Client: The target is a bacterial hemerythrin-like domain-containing protein: MDTISRFLRADHHACDAAFGATEAAAAAGRWEIAAARFTGFRDDLERHLGREERILFPRFEARTGQCTGPTQVMRAEHEQMRTLVSLLERMVQARRREAFLNHADTLFTLIQQHNLKEEQVLHPTADQVLEDERITLLASMQQFPEHGSAAVAAGGQ

The starting nanobody, numbered sequentially, is: QVQLQESGGGLVQAGGSLRLSCAASGSTFGSYNMGWYRQAPGKEREFVAGIIFVGKTDYADSVKGRFTISRDNDTVYLQMNSLKPEDTAVYYCAAKPWWKLDLRGPYDYWGQGTQVTVSS

In silico complex, binder last:
């Protein structure tokens, strides 16, 4: 039986693997590979953040009656991630190896500290308080479109 | 970096009731787990009650059934009923981040305390 925690931990693992592959390519000076892998990482991360922001967090906030608690903190950390991702994208395109790797360490640290709080506390709490919505939420998150798809672009209006 | 200020202490006769409040300010609303501790003269500070960000509670055995912890966005309350002389103590409000779920474990931020005195 899959759970909200297990589903989203798999997202975290996939994003970590994609980021590691990007870092390795950049460290080796393989910039065409690094740019392609960075795009994959960015798309995976945005899909993951979208699953939380558009599906999980609204239901958690409604169930608990709290829009100004942990999910607000997590949303703010998501925006910090987006800022660093934009910076790293420019550094990959400019082929700036040391600048990329230094800011990549910053982003990785932010992601790991963020994911730890989610995996140890927020997602298991969601498993408990949203148990009656588990199947619906998993289906919605599974079907959430990849970043840059027509559905995601159209949702911007 | 939350600041805590307790209120509602005072003198009450045994069997009476008091309601303590703790106003919390500074950081993101609702992102803290909250607790009440008390310290009687000559004794160690002890856990009384705690509440996590989603409302689950824990109570010391000595107060279970008589005390109720509750919260709104930035205030935590302790309703104390059927008070006994042994409840006499300084009561402290405490807070820690939402991801630290052990309500009996260490707290990061503390109020100055409010005196509760229960006379026989």
């Amino acid at each position: 039986m899959d759970t909200i925690s297990r589903f989203l931990r798999a997202d975290h693992h996939a994003c970590d693997a994609a980021f590691g592959a990007t870092e390795a390519a950049a460290a080796a000076g393989r910039w065409e590979i690094a740019a392609a892998r960075f795009t994959g990482f960015r798309d995976d991360l945005e899909r993951h953040l979208g699953r939380e922001e558009r599906i999980l967090f609204p239901r958690f906030e409604a169930r608990t009656g709290q829009c100004t608690g942990p999910t607000q903190v997590m949303r703010a950390e998501h925006e910090q991630m987006r800022t660093l991702v934009s910076l790293l994208e420019r550094m990959v395109q400019a082929r700036r190896r040391e600048a990329f790797l230094n800011h990549a360490d910053t982003l990785f640290t932010l992601i790991q500290q963020h994911n730890l709080k989610e995996e140890q506390v927020l997602h298991p709490t969601a498993d408990q308080v949203l148990e009656d919505e588990r199947i619906t939420l998993l289906a919605s998150m599974q079907q959430f479109p990849e970043h840059g798809s027509a559905a995601v672009a159209a949702g911007g209006q | 970096q939350v600041q805590l200020q307790e209120s509602g202490g005072g003198l009450v006769q045994a069997g009476g009731s008091l309601r303590l409040s703790c106003a919390a300010s500074g950081s993101t609303f609702g992102s803290y787990n909250m607790g009440w501790y008390r310290q009687a003269p000559g004794k160690e500070r002890e856990f009384v009650a705690g509440i996590i960000f989603v409302g689950k509670t824990d109570y010391a055995d000595s107060v279970k059934g008589r005390f109720t912890i509750s919260r709104d966005n930035d205030t935590v309350y302790l309703q104390m009923n059927s008070l006994k002389p042994e409840d006499t103590a300084v009561y402290y409000c405490a807070a820690k981040p939402w991801w630290k779920l052990d309500l009996r474990g260490p707290y990061d931020y503390w109020g100055q305390g409010t005196q509760v005195t229960v006379s026989s």

Consultant: All structures and effects on binding here are a model's predictions, not measurements.

Client: With the starting design as the reference, is the p.Thr28Ile/p.Phe53Pro variant a weaker or stronger partner?

Consultant: Much weaker, the model suggests, with no reliable placement. The binder's Thr28 in CDR1 only grazes the target, but its Phe53 in CDR2 rests against target Phe60, Pro70, Val121 and Thr125, with a backbone hydrogen bond to Gln66. Proline removes that ring and constrains the backbone, probably the costlier replacement.

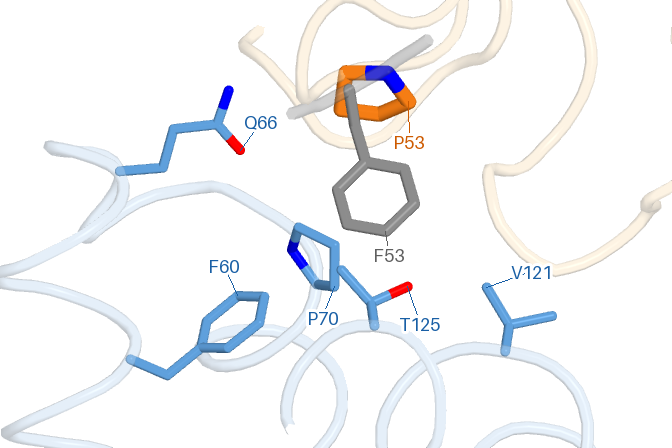
The p.Phe53Pro site near target Phe60, Pro70 and Val121, with the old side chain gray, the new orange and target residues blue. These views use one predicted model apiece and draw its polar contacts as dashes; the text follows the consensus of the predictions, so the two can differ.

Client: Is p.Ser31Thr/p.Trp98Ile favourable for binding?

Consultant: No, it is predicted to be highly unfavourable, leaving the pose uncertain. The binder's Ser31 in CDR1 touches target Gly69, while its Trp98 in CDR3 spans target Pro70, Met74, Lys117, Val121 and Leu122. Isoleucine is hydrophobic but probably too small to cover that patch.

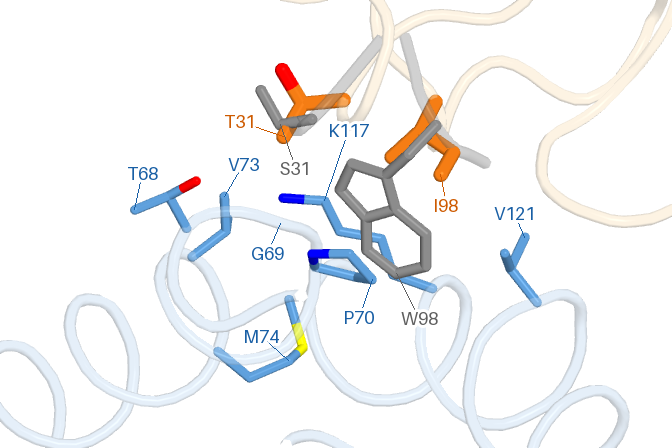
The p.Ser31Thr/p.Trp98Ile sites with target Gly69, Pro70, Met74 and Val121.

Client: How would p.Gly30Arg/p.Phe53Leu change the interaction?

Consultant: It would greatly weaken it in the model, which finds no dependable pose. Leucine lacks the flat ring of the binder's Phe53. Arginine also adds bulk in CDR1, where Gly30 skims the target's Gln66 to Pro70 stretch, so either could be responsible.

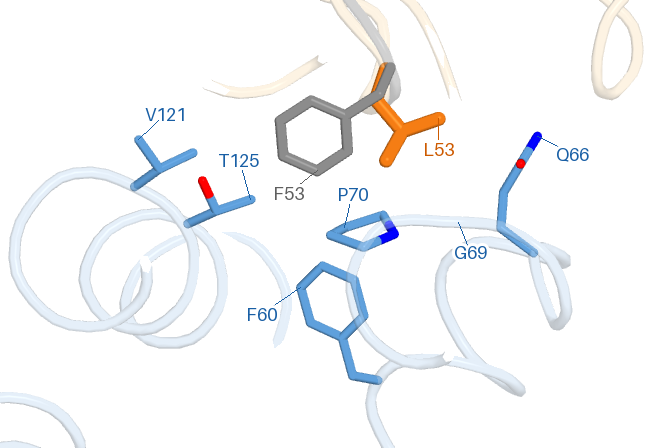
The p.Phe53Leu site with target Phe60, Pro70, Val121 and Thr125.

Client: Does p.Ser31Gln/p.Trp99Arg improve affinity?

Consultant: No, predicted affinity is about steady. The binder's Gln31 reaches further than serine, hydrogen bonding to target Gln72 and the Thr68 backbone and touching Gly69 and Val73. In CDR3, Arg99 keeps tryptophan's contact with target Lys117 and adds Val121. The binder's Val54 gains target Phe60, Thr64 and Val129, but its Phe53 loses the bond to Gln66. That loss, or placing a positive charge beside lysine, may offset the gains.

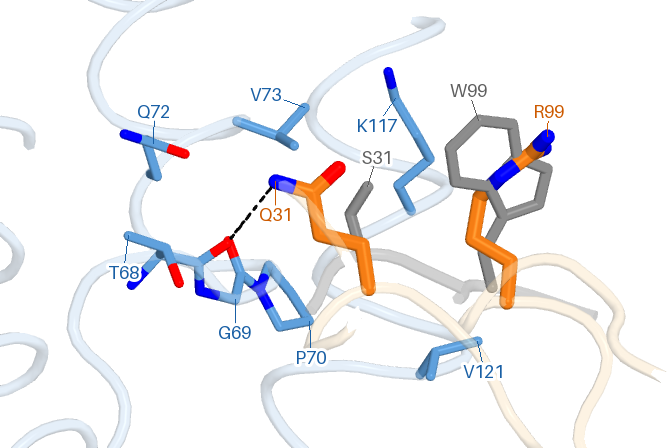
The p.Ser31Gln/p.Trp99Arg sites with target Thr68, Gln72 and Lys117.

Client: What happens to binding with p.Lys96Gly/p.Asp102Ser?

Consultant: Computed binding deteriorates. Neither CDR3 position contacts the target consistently, before or after, so contacts don't explain it. The original residues may support the loop's shape.

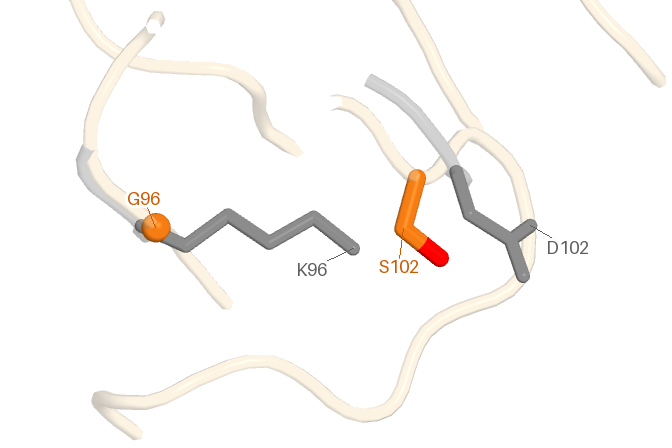
The p.Lys96Gly/p.Asp102Ser sites, with no target residue close enough to draw.

Client: Does p.Phe29Thr/p.Trp98Tyr make a weaker or stronger partner?

Consultant: A far weaker one is predicted, without a settled pose. Tyrosine is smaller and more polar than the binder's Trp98, and may cover the patch around target Met74 poorly. The binder's Phe29 has no lasting target contact, but its removal could also disturb CDR1.

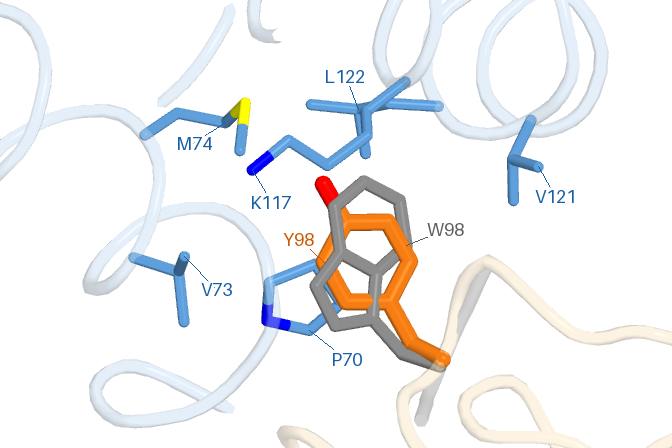
The p.Trp98Tyr site with target Pro70, Met74, Val121 and Leu122.

Client: Would you call p.Gly30Ala/p.Phe53Gln favourable?

Consultant: No, very unfavourable in the prediction, with no convincing complex. Alanine adds little bulk at binder position 30, so I suspect Gln53, which offers a polar amide to the largely nonpolar surface around target Pro70 and Val121.

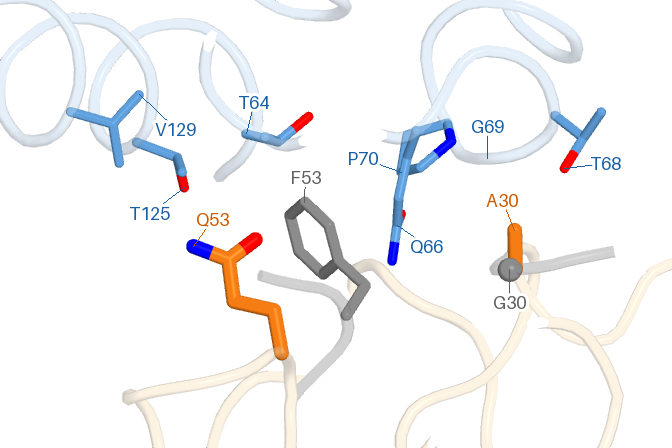
The p.Gly30Ala/p.Phe53Gln variant overlaid on the reference pose, near target Gln66, Pro70 and Thr125.

Client: How would p.Gly30Phe/p.Phe53His affect the interaction?

Consultant: The model expects it to weaken sharply and cannot place the binder securely. Histidine keeps a ring at binder position 53, but a smaller, more polar one. Phe30 may also crowd the neighbouring target loop.

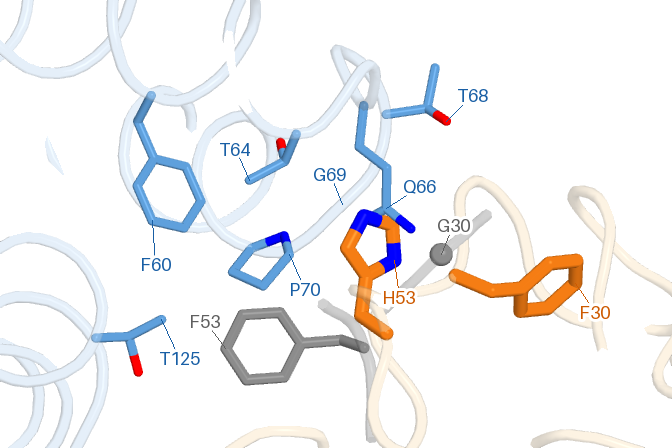
The p.Gly30Phe/p.Phe53His variant overlaid on the reference pose, near target Phe60, Gln66 and Pro70.

Client: Is affinity improved by p.Ser31Gln/p.Trp99Tyr?

Consultant: Yes, predicted affinity improves, and this becomes the reference. The binder's Gln31 again bonds to target Gln72 and the Thr68 backbone, while Tyr99 lies against target Lys117 and Val121. Only position 99 differs from the Gln31/Arg99 variant, so tyrosine is preferred to arginine here. Perhaps a neutral ring suits lysine's hydrocarbon stem without repelling its charge. Glutamine's own share remains unknown.

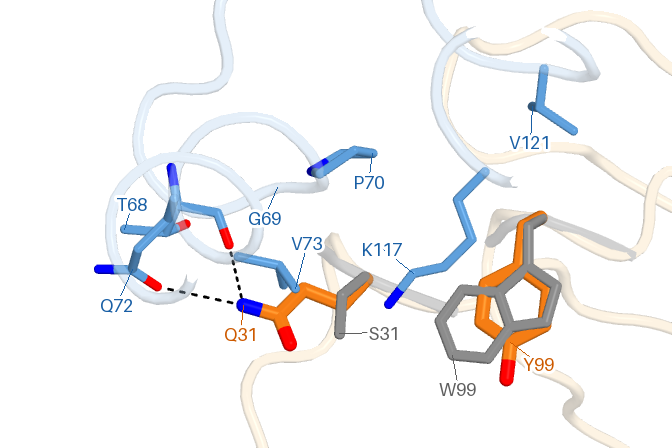
The p.Ser31Gln/p.Trp99Tyr sites with target Thr68, Gln72, Lys117 and Val121.

Client: What happens when this new reference carries p.Gly30Tyr/p.Gln31Met?

Consultant: Modelled binding deteriorates badly, and the pose becomes doubtful. Methionine has similar reach to the binder's Gln31 but lacks the amide that bonds to target Thr68 and Gln72. Tyrosine may also be too bulky next door.

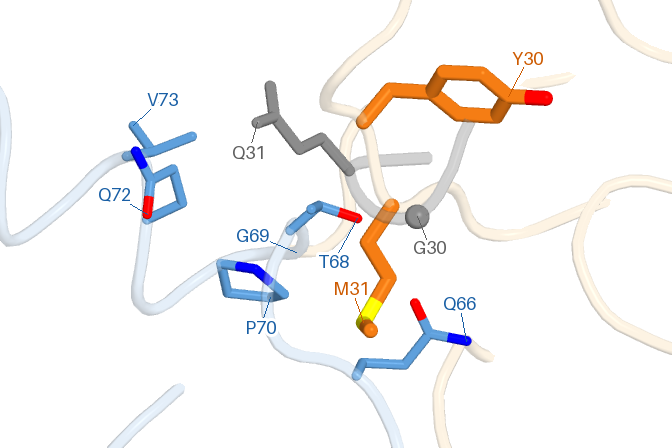
The p.Gly30Tyr/p.Gln31Met sites with target Gln66, Thr68 and Gln72.

Client: Is the p.Phe53Tyr/p.Tyr99Gly variant weaker or stronger?

Consultant: Much weaker, by prediction, with no trustworthy arrangement. Glycine removes the binder's ring from target Lys117 and Val121 and may loosen CDR3. Tyr53 adds only a hydroxyl, though burying one near target Pro70 and Val121 could be costly.

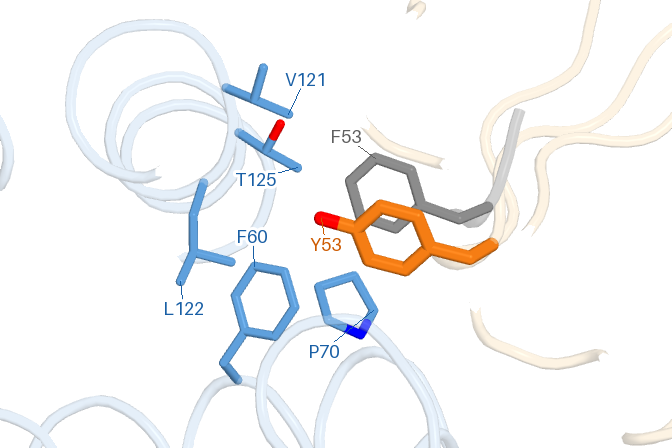
The p.Phe53Tyr site with target Phe60, Pro70, Val121 and Thr125.

Client: Is p.Val54Gln/p.Trp98Glu a favourable change?

Consultant: No, it is computed to be strongly unfavourable, with the binder's position unresolved. Glutamate brings a charge to the mostly hydrophobic patch that the binder's Trp98 covers, a likely mismatch despite target Lys117 nearby. In CDR2, glutamine also displaces the compact valine touching target Thr125.

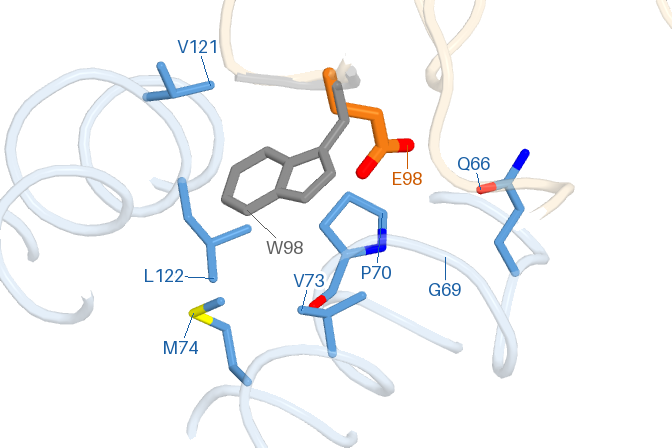
The p.Trp98Glu site overlaid on the reference pose, near target Pro70, Met74 and Leu122.

Client: What would p.Gly30Trp/p.Trp98Met do to the interaction?

Consultant: It is expected to weaken it severely, and no clear pose emerges. Flexible methionine probably cannot substitute for the broad, rigid face of the binder's Trp98. Trp30, meanwhile, needs much more room than glycine beside target Gly69.

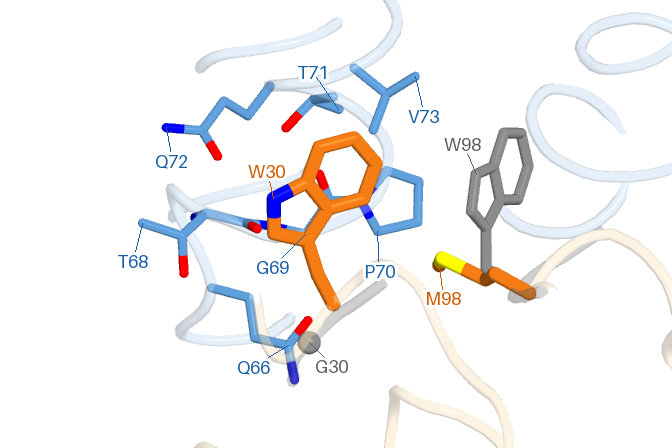
The p.Gly30Trp/p.Trp98Met variant overlaid on the reference pose, near target Gln66, Gly69 and Pro70.

Client: Does p.Phe53Tyr/p.Trp98Pro raise affinity?

Consultant: No, predicted affinity drops steeply, without a credible pose. Both binder rings that meet target Pro70 and Val121 are altered, and proline may also bend CDR3. Tyr53 again has a drastic companion, so its own effect stays unclear.

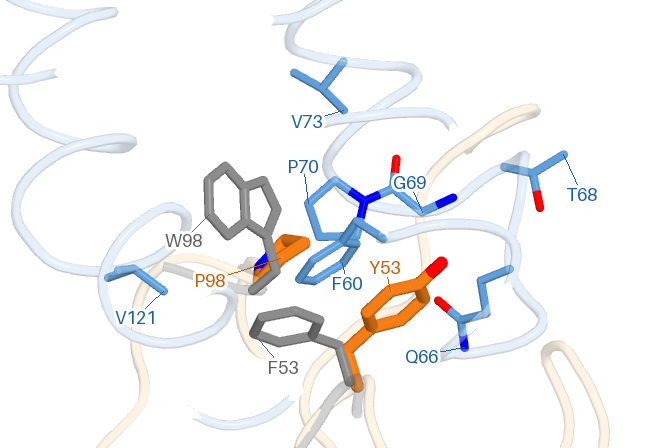
The p.Phe53Tyr/p.Trp98Pro variant overlaid on the reference pose, near target Phe60, Pro70 and Val121.

Client: How does binding fare with p.Gln31Tyr/p.Tyr99Asp?

Consultant: It deteriorates greatly in the model, leaving no firm placement. Tyrosine probably cannot reproduce the hydrogen bonds of the binder's Gln31. Asp99 might seem a match for target Lys117, but it sacrifices the nonpolar surface that meets this lysine and Val121.

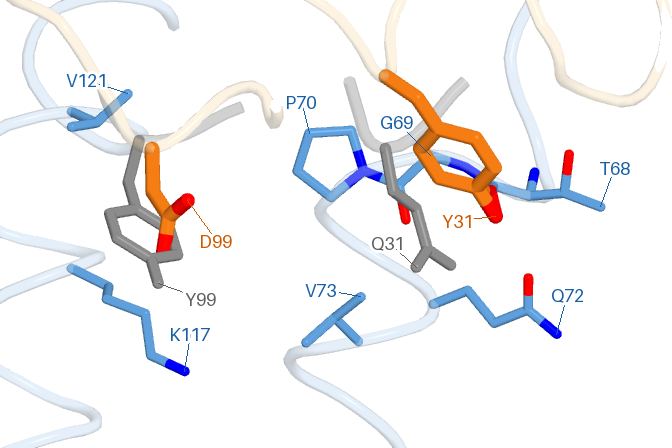
The p.Gln31Tyr/p.Tyr99Asp sites with target Thr68, Gln72, Lys117 and Val121.

Client: Is p.Tyr99Leu/p.Leu101Tyr a weaker or stronger partner?

Consultant: Far weaker, the prediction indicates, and the pose is unreliable. The two CDR3 side chains trade places. Leu99 offers no ring to target Lys117, and Tyr101 may be too large where leucine meets target Val121. The same composition in a different order seems not to suffice.

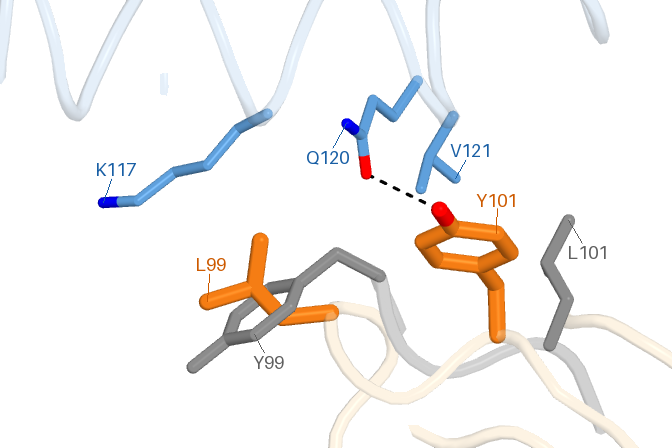
The p.Tyr99Leu/p.Leu101Tyr sites with target Lys117, Gln120 and Val121.

Client: Is p.Thr28Ser/p.Leu101Val favourable?

Consultant: It is predicted to be roughly neutral, so the reference stays. The binder's Ser28 hydrogen bonds to target Thr68, which threonine only brushes, and Val101 retains leucine's contact with target Val121. An exposed hydrogen bond may add little, since it competes with water.

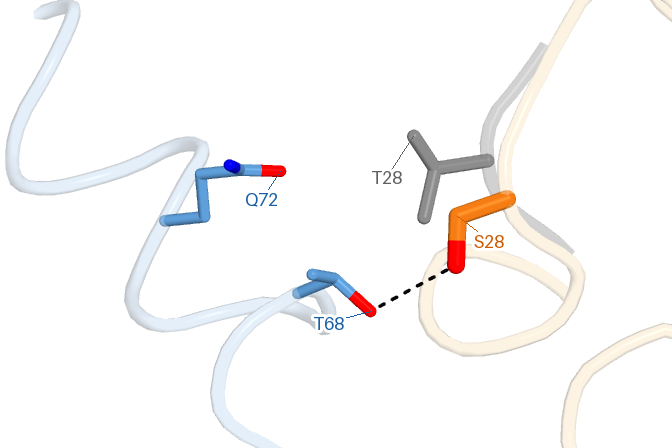
The p.Thr28Ser site with target Thr68 and Gln72.

Client: How would p.Gly30Asn/p.Leu101Ile alter the interaction?

Consultant: It would strengthen it, according to the model, and both replacements are kept. Where the binder's glycine makes only glancing contact, Asn30 nestles against target Gln66 and hydrogen bonds to it and Thr68. Ile101 still meets target Val121. The new bonds are a plausible cause, though isoleucine may contribute.

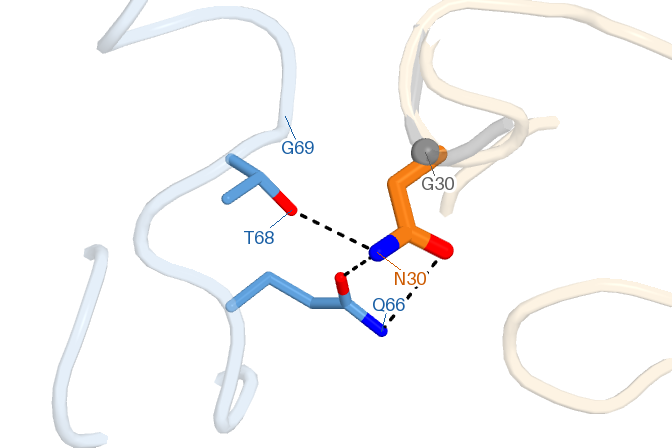
The p.Gly30Asn site with target Gln66, Thr68 and Gly69.

Client: Which design is best overall?

Consultant: That one, carrying p.Gly30Asn/p.Ser31Gln/p.Trp99Tyr/p.Leu101Ile. It is predicted to bind far better than the start, with a confidently modelled interface: QVQLQESGGGLVQAGGSLRLSCAASGSTFNQYNMGWYRQAPGKEREFVAGIIFVGKTDYADSVKGRFTISRDNDTVYLQMNSLKPEDTAVYYCAAKPWYKIDLRGPYDYWGQGTQVTVSS

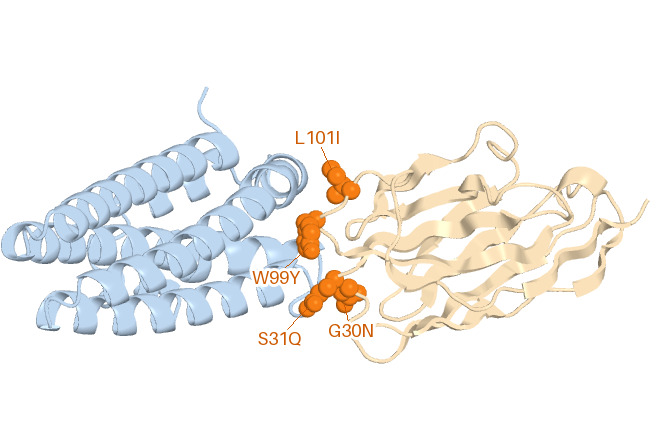
The final complex, with the target pale blue, the binder pale orange and side chains differing from the start as orange spheres.

Client: What does this target want from a binder?

Consultant: The predictions favour a hydrophobic centre with polar edges. Keep the binder's Phe53 against target Pro70, Val121 and Thr125, and its Trp98 across Pro70, Met74, Lys117, Val121 and Leu122 on the target's helices. Every variant replacing either fares far worse, though each carries another replacement too.

At the edge, they favour amides: binder Asn30 for the target's loop residues Gln66 and Thr68, and Gln31 for the Thr68 backbone and Gln72. In the final model, binder Lys56 also hydrogen bonds to target Gln128, and Val54 touches Thr125. Binder position 99 suits tyrosine beside target Lys117, and position 101 an aliphatic side chain against Val121.

The predictions caution against bulky residues at binder position 30, losing the amide at 31, small or charged residues at 99, and replacing Lys96 and Asp102 together merely because they lack steady target contacts.